The target is a dual specificity protein phosphatase family protein from Betaproteobacteria: MSLKTVIFMGRIEAEAEPARSDWAVISLSEWGSETAKLKDGWYAVLRQEFHDIDQEMPDEPYVLFSEDQAREMIRFVETVEANGIDGILVHCRAGISRSAAVAKWIAGRYDLPFPEGYSLYNKHVFRVLLSAENL

The starting binder was a 121-residue nanobody: QVQLVESGGGLVQAGGSLRLSCAASGFTSSIYQIHWYRQAPGKEREWVAAIISLSGDTHYADSVKGRFTISRDNAKNTVYLQMNSLKPEDTAVYYCNVDEQSLDTPFTTYWGQGTQVTVSS

Folding the sequences together gives this model.
């Protein structure tokens, strides 16, 4: 069975969600921040750290989503799909920008529902995933 | 089914204030985002503000930061948009919007009918 569902949410919402052994989680944090305290029992959890920015800010200590992080994320998603997992929960701090970008990419890749007209996703994250998926 | 009813729009002088309300009920999930959007005649719909279901975190478009405040009263199932220091550029139809998610039913998006805000110069 291929993936049926991808959803995105904020950290507090993800921490509250009861785990499902047929679902995986992509857990996004800001660099150096405390990681999300997810419940036990998810199929698998990928954890990555990067800031919610969509362009380089040379005078600021921000960490952009990288091609290496994208490749790791793509491999994770492909492995999850290959193992017949029903869904992926993606979260970031607020559940608006970074997690929405990842969820949008997954939904496009596997022809899954995604909110029509949702434009708040992190454009850099989405663009890097699209570029990296051809590798 | 989520039901959304906006109110509180009207005509106001520049520099004035209005408070919009969105009565929002019928959630079947604890995972949702409530947004305000606005659309002026001949323009694309523009995002204004958001409030997140459990965290209560708020987010604003740059054009309204410091002037607008989104909040909610869970006892009344109502989300508010307090709009201060209004400018003619804020003239638009304001829409309440909900994106509701769950692991069983991935996405449902709901829109209110909108409420007109007119800011005279």
């Amino acid at each position: 069975m291929s993936l049926k569902t991808v959803i995105f949410m904020g950290r507090i919402e993800a921490e509250a969600e009861p785990a499902r052994s047929d679902w995986a989680v992509i857990s996004l944090s800001e660099w150096g921040s405390e990681t999300a305290k997810l419940k036990d029992g998810w199929y698998a959890v990928l954890r990555q750290e990067f800031h919610d920015i969509d362009q380089e800010m040379p005078d600021e200590p921000y960490v952009l989503f990288s091609e290496d992080q994208a490749r790791e994320m793509i491999r994770f998603v492909e492995t999850v799909e290959a193992n017949g997992i029903d869904g992926i929960l993606v979260h970031c701090r607020a559940g608006i920008s970074r997690s929405a970008a990842v969820a949008k990419w997954i939904a496009g890749r596997y022809d899954l529902p995604f909110p029509e007209g949702y434009s708040l996703y992190n454009k850099h994250v989405f663009r890097v995933l699209l570029s990296a998926e051809n590798l | 089914q989520v039901q959304l009813v906006e109110s509180g729009g009207g005509l106001v002088q520049a520099g004035g204030s209005l408070r919009l309300s969105c009565a929002a009920s019928g959630f079947t999930s604890s995972i949702y985002q409530i947004h305000w959007y606005r659309q002026a005649p001949g323009k694309e719909r523009e995002w204004v503000a958001a409030i997140i279901s459990l965290s209560g975190d708020t987010h604003y478009a740059d054009s309204v930061k410091g002037r607008f405040t989104i909040s909610r009263d869970n006892a009344k199932n109502t989300v508010y948009l307090q709009m201060n220091s209004l400018k003619p550029e804020d003239t638009a139809v304001y829409y309440c919007n909900v994106d509701e998610q769950s692991l069983d039913t991935p996405f449902t998006t709901y829109w209110g009918q909108g409420t007109q805000v007119t800011v005279s110069s």

Residues are numbered sequentially along each chain, without an antibody numbering scheme. All structures and binding effects described here were computed, not measured.

The site spanned several parts of the target. The binder's CDR2 lay against the helical Ile12 and Glu13 and the loop residue Ile96. CDR3 covered the strand residues Ile7 and Phe8, a pocket that included Arg20, Trp23 and Trp42, and the loop from Pro113 to Pro115. The starting design served as the initial running best.

When L54S was introduced in CDR2, the predicted complex was weaker. Leucine had rested against target Glu13 and hydrogen-bonded to it through the backbone. Serine kept both the contact and a hydrogen bond, but binder Ile31 lost target Met9, so the cost may have arisen elsewhere.

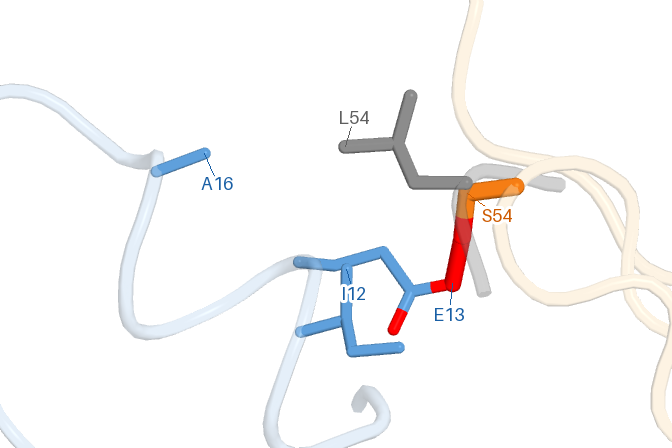
L54S near target Ile12, Glu13 and Ala16, with the old side chain gray, the new one orange and target residues blue. Here and below, any dashes link polar atoms that lie close in one sampled model; the text goes by what most predictions agree on, which may be fewer bonds.

F107I, in CDR3, yielded a binder predicted to grip far less firmly than the running best. Phenylalanine had spanned target Ile7, Phe8, Pro113, Phe114 and Pro115, whereas isoleucine reached only Ile7 and Pro115. In this setting, the smaller side chain apparently left much of a nonpolar patch uncovered.

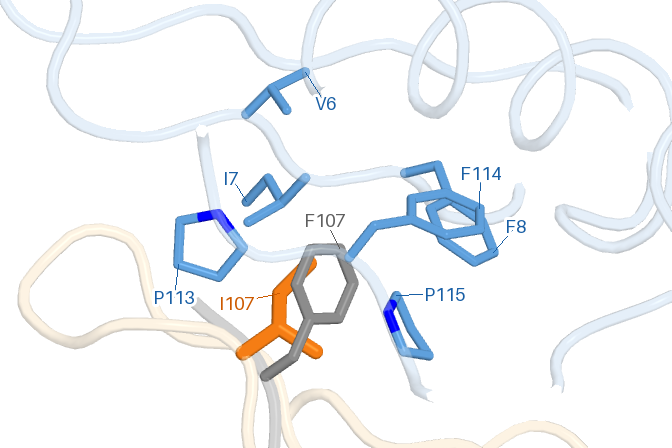
F107I beside target Ile7, Phe8 and Pro113 to Pro115.

Together, L54I, S55T and S102R made the nanobody a much poorer predicted binder. No reliable pose emerged. Two β-branched residues may have strained CDR2 at target Ile12 and Glu13, or arginine may have crowded target Ile7, which Ser102 had only grazed.

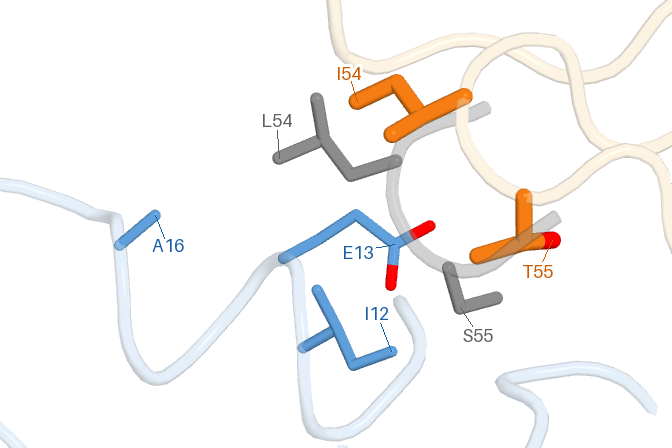
S55T and L54I near target Ile12, Glu13 and Ala16.

The modelled interaction suffered greatly with D104Q in CDR3. Aspartate had formed a salt bridge with target Arg20, while neutral glutamine found no stable partner. The charge pair probably helped anchor the loop.

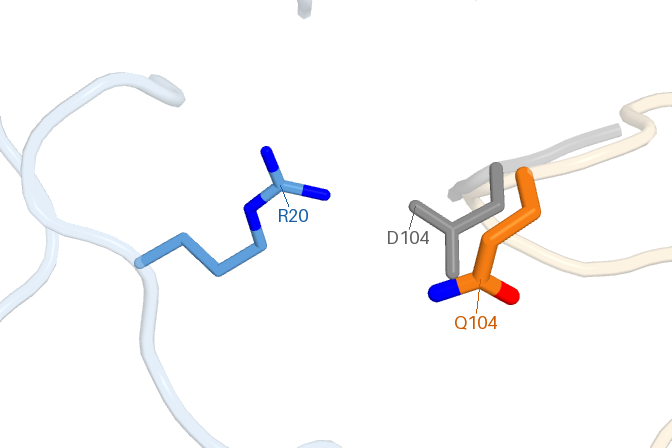
D104Q opposite target Arg20.

With S53A, S55L and F107R, the predicted complex was weaker. A backbone hydrogen bond to target Glu13 appeared at binder position 53 and vanished at 55. Arginine hydrogen-bonded to the backbone of target Phe8 and touched Pro115, but gave up Ile7, Pro113 and Phe114. Lost nonpolar coverage is one possible cause.

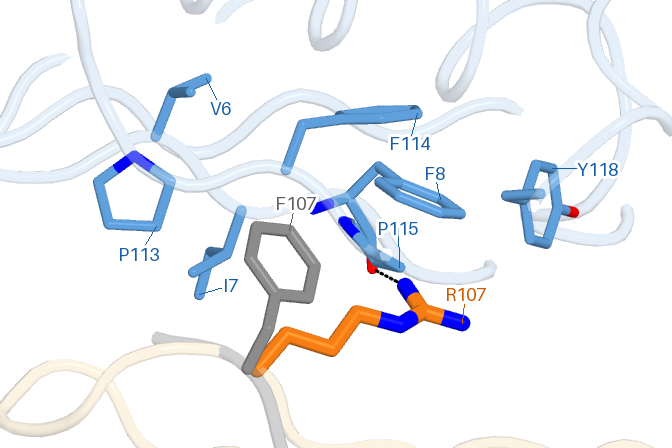
F107R among target Ile7, Phe8, Pro113 to Pro115 and Tyr118.

I31F, L103P and D104N gave a binder expected to hold the target less firmly. In CDR1, residue 31 traded target Met9 for Glu13. Proline retained leucine's contacts with target Ile7, Glu17, Arg20 and Trp23 but missed Trp42, and asparagine merely brushed Arg20. A less filled pocket and the missing salt bridge could both have contributed.

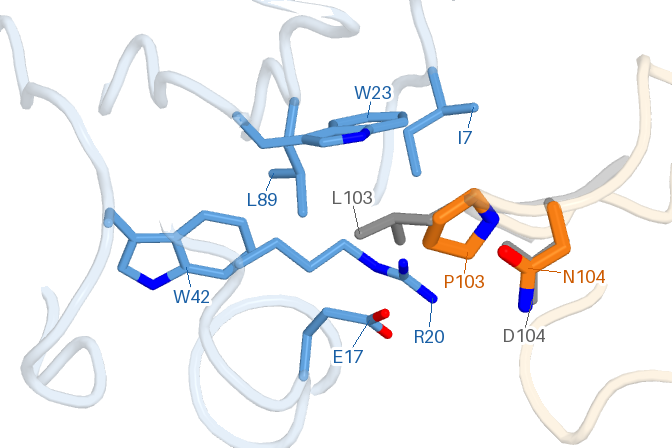
L103P and D104N near target Ile7, Glu17, Arg20, Trp23 and Trp42.

Relative to the running best, D57M in CDR2 made a better predicted binder, and it was carried forward. Aspartate had made no lasting contact, whereas methionine lay against target Arg93 and Ala94. Its flexible, nonpolar chain probably suited the alanine and the hydrocarbon stem of the arginine.

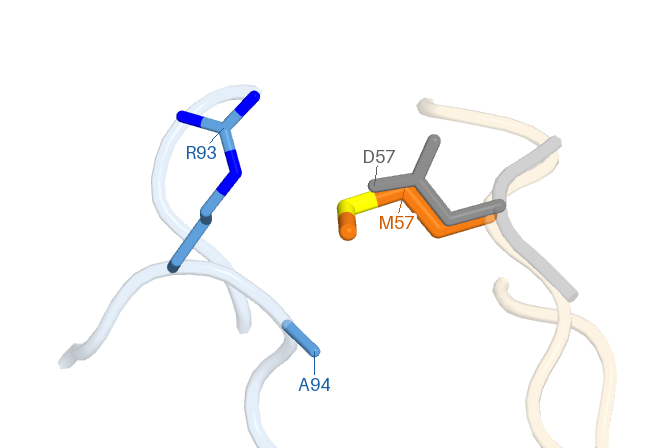
D57M beside target Arg93 and Ala94.

The computed interaction suffered with M57E. Glutamate formed a salt bridge with target Arg93 but lost methionine's packing against that residue and Ala94. A charge pair must repay the cost of shedding water, and here it seems to have been worth less than nonpolar contact.

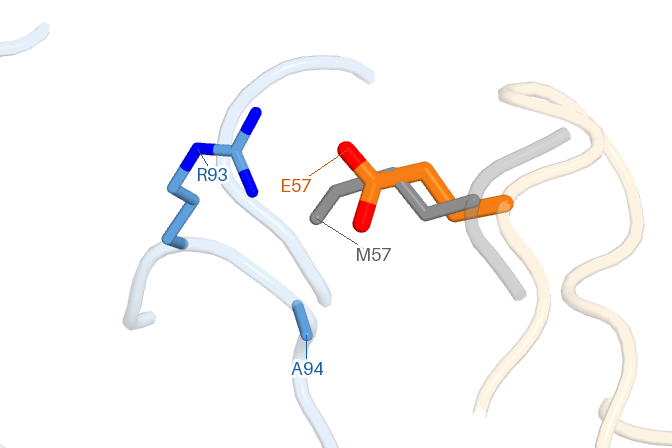
M57E beside target Arg93 and Ala94.

When L54P was introduced, the modelled complex was much weaker. Proline still touched target Glu13, but the backbone hydrogen bond disappeared, and binder Ser55, Met57 and His59 lost target Ile12, Arg93 and Ala94, respectively. Proline is rigid and has no amide hydrogen, so it may have distorted CDR2 as a whole.

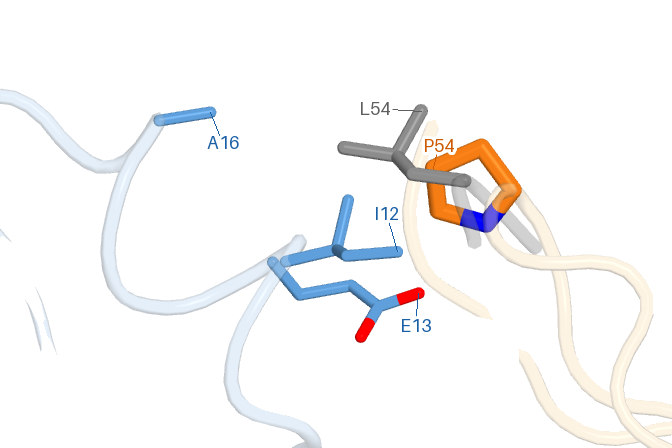
L54P near target Ile12, Glu13 and Ala16.

S55M produced a far looser predicted grip. Methionine kept serine's contact with target Ile12, but binder positions 54 and 55 both lost their backbone hydrogen bonds to Glu13, and Met57 left target Arg93 and Ala94. The extra bulk likely displaced the loop.

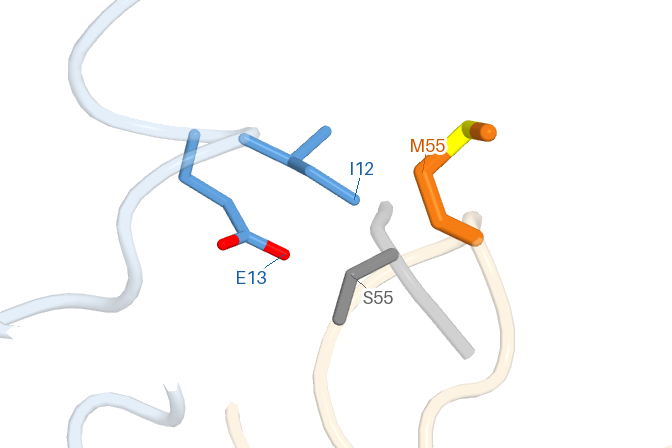
S55M next to target Ile12 and Glu13.

F107V made a roughly equivalent binder in the predictions and was not kept. Valine gave up target Ile7 and Phe8 but held Pro113 through Pro115, while binder Asp99 gained Pro115. With Met57 present, an aromatic ring at 107 was apparently dispensable.

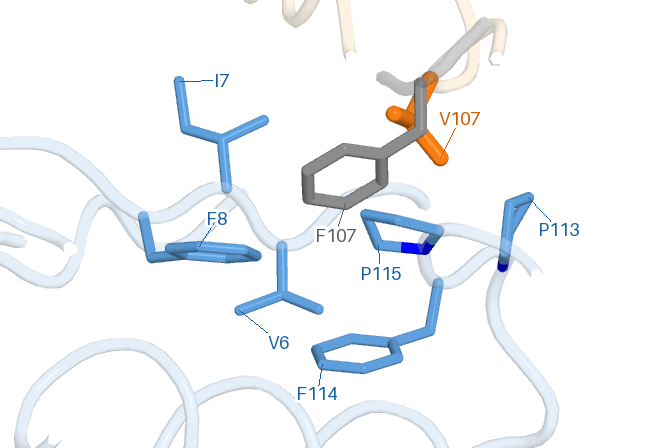
F107V facing target Ile7, Phe8 and Pro113 to Pro115.

The predicted interaction suffered with F107L. Leucine reached the same target residues as valine had, so its own contacts do not explain the difference. Binder Pro106 lost target Pro113 and His59 lost target Ala94, which may reflect a less favorable seating.

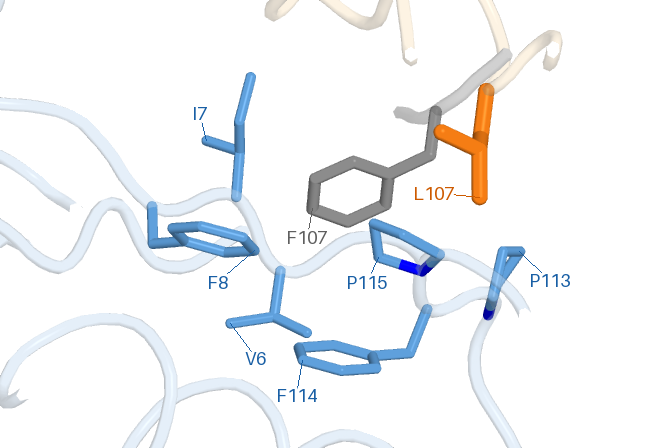
F107L facing target Ile7, Phe8 and Pro113 to Pro115.

With Q33F, L103N and P106K, the computed complex was far weaker. It had no trustworthy pose. Phenylalanine could not reproduce the Gln33 hydrogen bond to the backbone of target Gly95, asparagine put a polar group in the tryptophan-lined pocket, and lysine replaced a ring that had met target Thr5 and Pro113. Any of these could have been responsible.

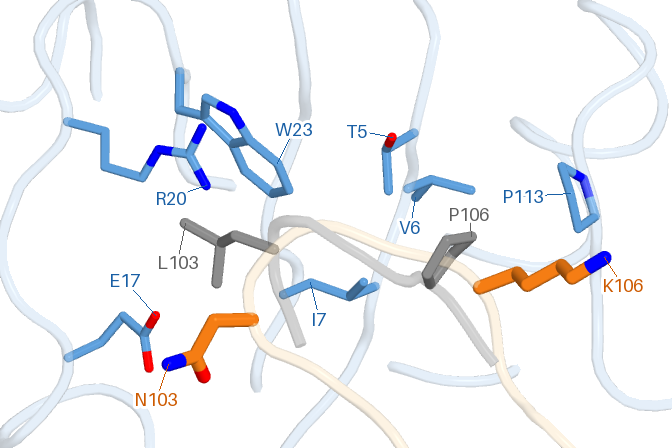
L103N and P106K near target Thr5, Ile7, Arg20, Trp23 and Pro113.

H35T, in CDR1, yielded a binder predicted to grip more firmly, and it joined Met57 in the running best. Histidine had only skimmed target Tyr118 and Leu120, while threonine settled against Leu120. Binder Gln33 switched its hydrogen bond from target Gly95 to Tyr118, and framework Trp47 gained target Ser119. The smaller residue may have let this loop sit closer, outweighing the loss of the Ile31 contact with target Met9 and the Leu54 backbone bond to Glu13.

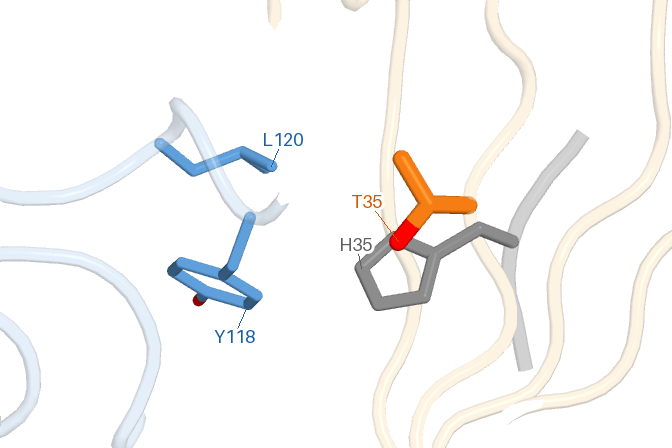
H35T beside target Tyr118 and Leu120.

L54T, Q101E and L103M made a much poorer predicted binder. The variant could not be placed with confidence. Gln101 had hydrogen-bonded to the backbone of target Phe8, and glutamate cannot act as a donor, though the changes at 54 and in the Leu103 pocket may matter as much.

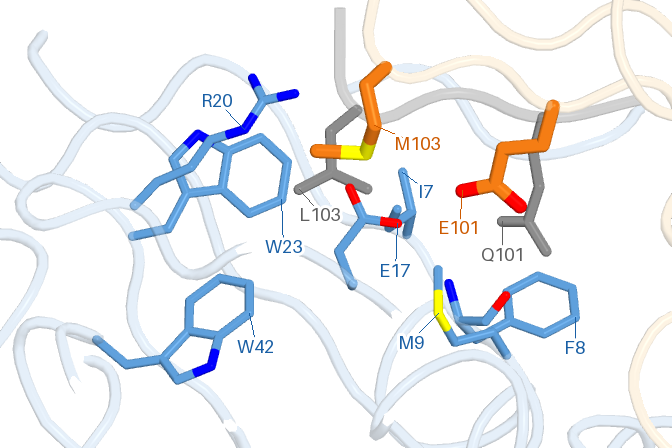
L103M and Q101E, laid onto the earlier design's pose, near target Ile7, Phe8, Arg20, Trp23 and Trp42.

The modelled interaction suffered severely with I52R, Q101E and T109S. Again the pose was unresolved. Arginine replaced a nonpolar partner of target Ile96, while Thr109 had scarcely met target Pro115 and Glu116. The recurrence of Q101E casts suspicion on it without isolating it.

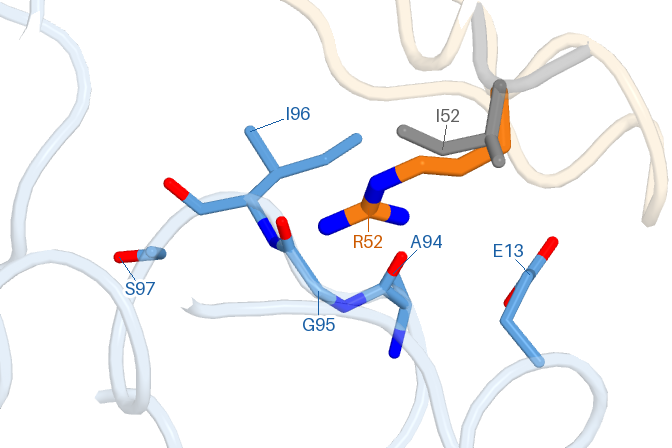
I52R, laid onto the earlier design's pose, near target Glu13 and Ala94 to Ser97.

When M57F, L103Y and F107L were introduced, the predicted complex was much weaker. No dependable structure resulted. Rigid rings may have fitted poorly against target Arg93 and in the Trp23 pocket, and F107L had already been unfavorable alone.

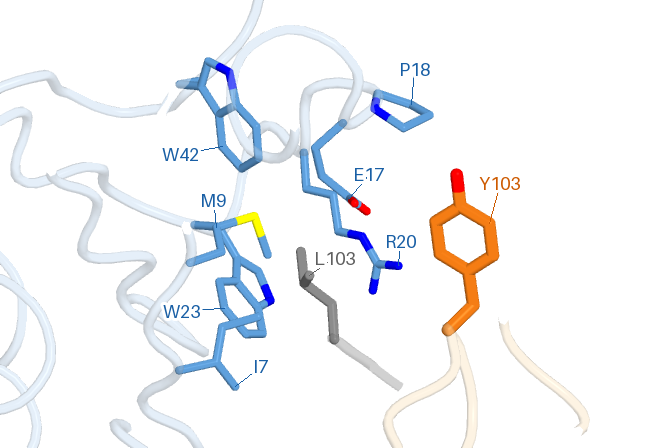
L103Y, laid onto the earlier design's pose, among target Ile7, Glu17, Arg20, Trp23 and Trp42.

L54S, D99N and F107I yielded a firmer predicted grip, and all three were kept. Serine hydrogen-bonded to target Glu13, where leucine by now only packed. In CDR3, asparagine retained target Pro115, and isoleucine matched phenylalanine's remaining contacts, Pro113 through Pro115. Binder Gln101 gained target Ile7, although Ser55 lost Ile12 and its bond to Glu13. L54S and F107I had each hurt the starting design, so their effects probably depended on the surrounding substitutions, and none of the three can be credited alone.

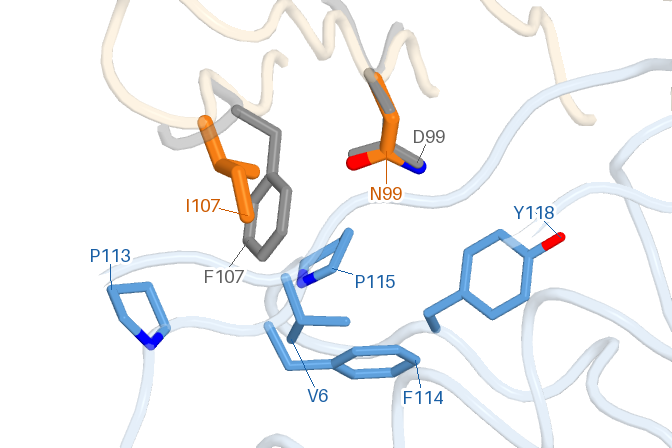
F107I and D99N near target Pro113 to Pro115 and Tyr118.

That variant, carrying H35T, L54S, D57M, D99N and F107I, was the best overall, with a confidently modelled interface and far better predicted binding than the start: QVQLVESGGGLVQAGGSLRLSCAASGFTSSIYQITWYRQAPGKEREWVAAIISSSGMTHYADSVKGRFTISRDNAKNTVYLQMNSLKPEDTAVYYCNVNEQSLDTPITTYWGQGTQVTVSS

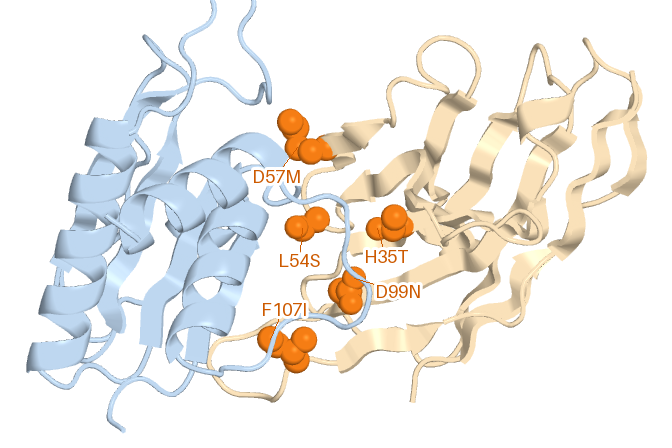
The final complex, with the target pale blue, the binder pale orange and side chains that differ from the start as orange spheres.

The predictions favor a binder whose CDR3 combines nonpolar packing with polar anchors. Leu103 filled the pocket at target Trp23 and Trp42, an acidic residue at 104 paired with Arg20, and Gln101 bonded to the Phe8 backbone, although 101 and 103 were never changed alone. Position 107 suited a nonpolar side chain over target Pro113 to Pro115, with the preferred shape depending on the rest of the binder.

Elsewhere, the models favor methionine at 57 against target Arg93 and Ala94, and a compact threonine at 35 against Leu120. Binder Ile52 and His59 covered target Ile96, Ser54 bonded to Glu13, and Gln33, Tyr37 and Trp47 engaged the loop from Gly117 to Leu120. The predictions argue against neutralizing 104, placing an acid at 57, putting proline at 54 or adding bulk at 55.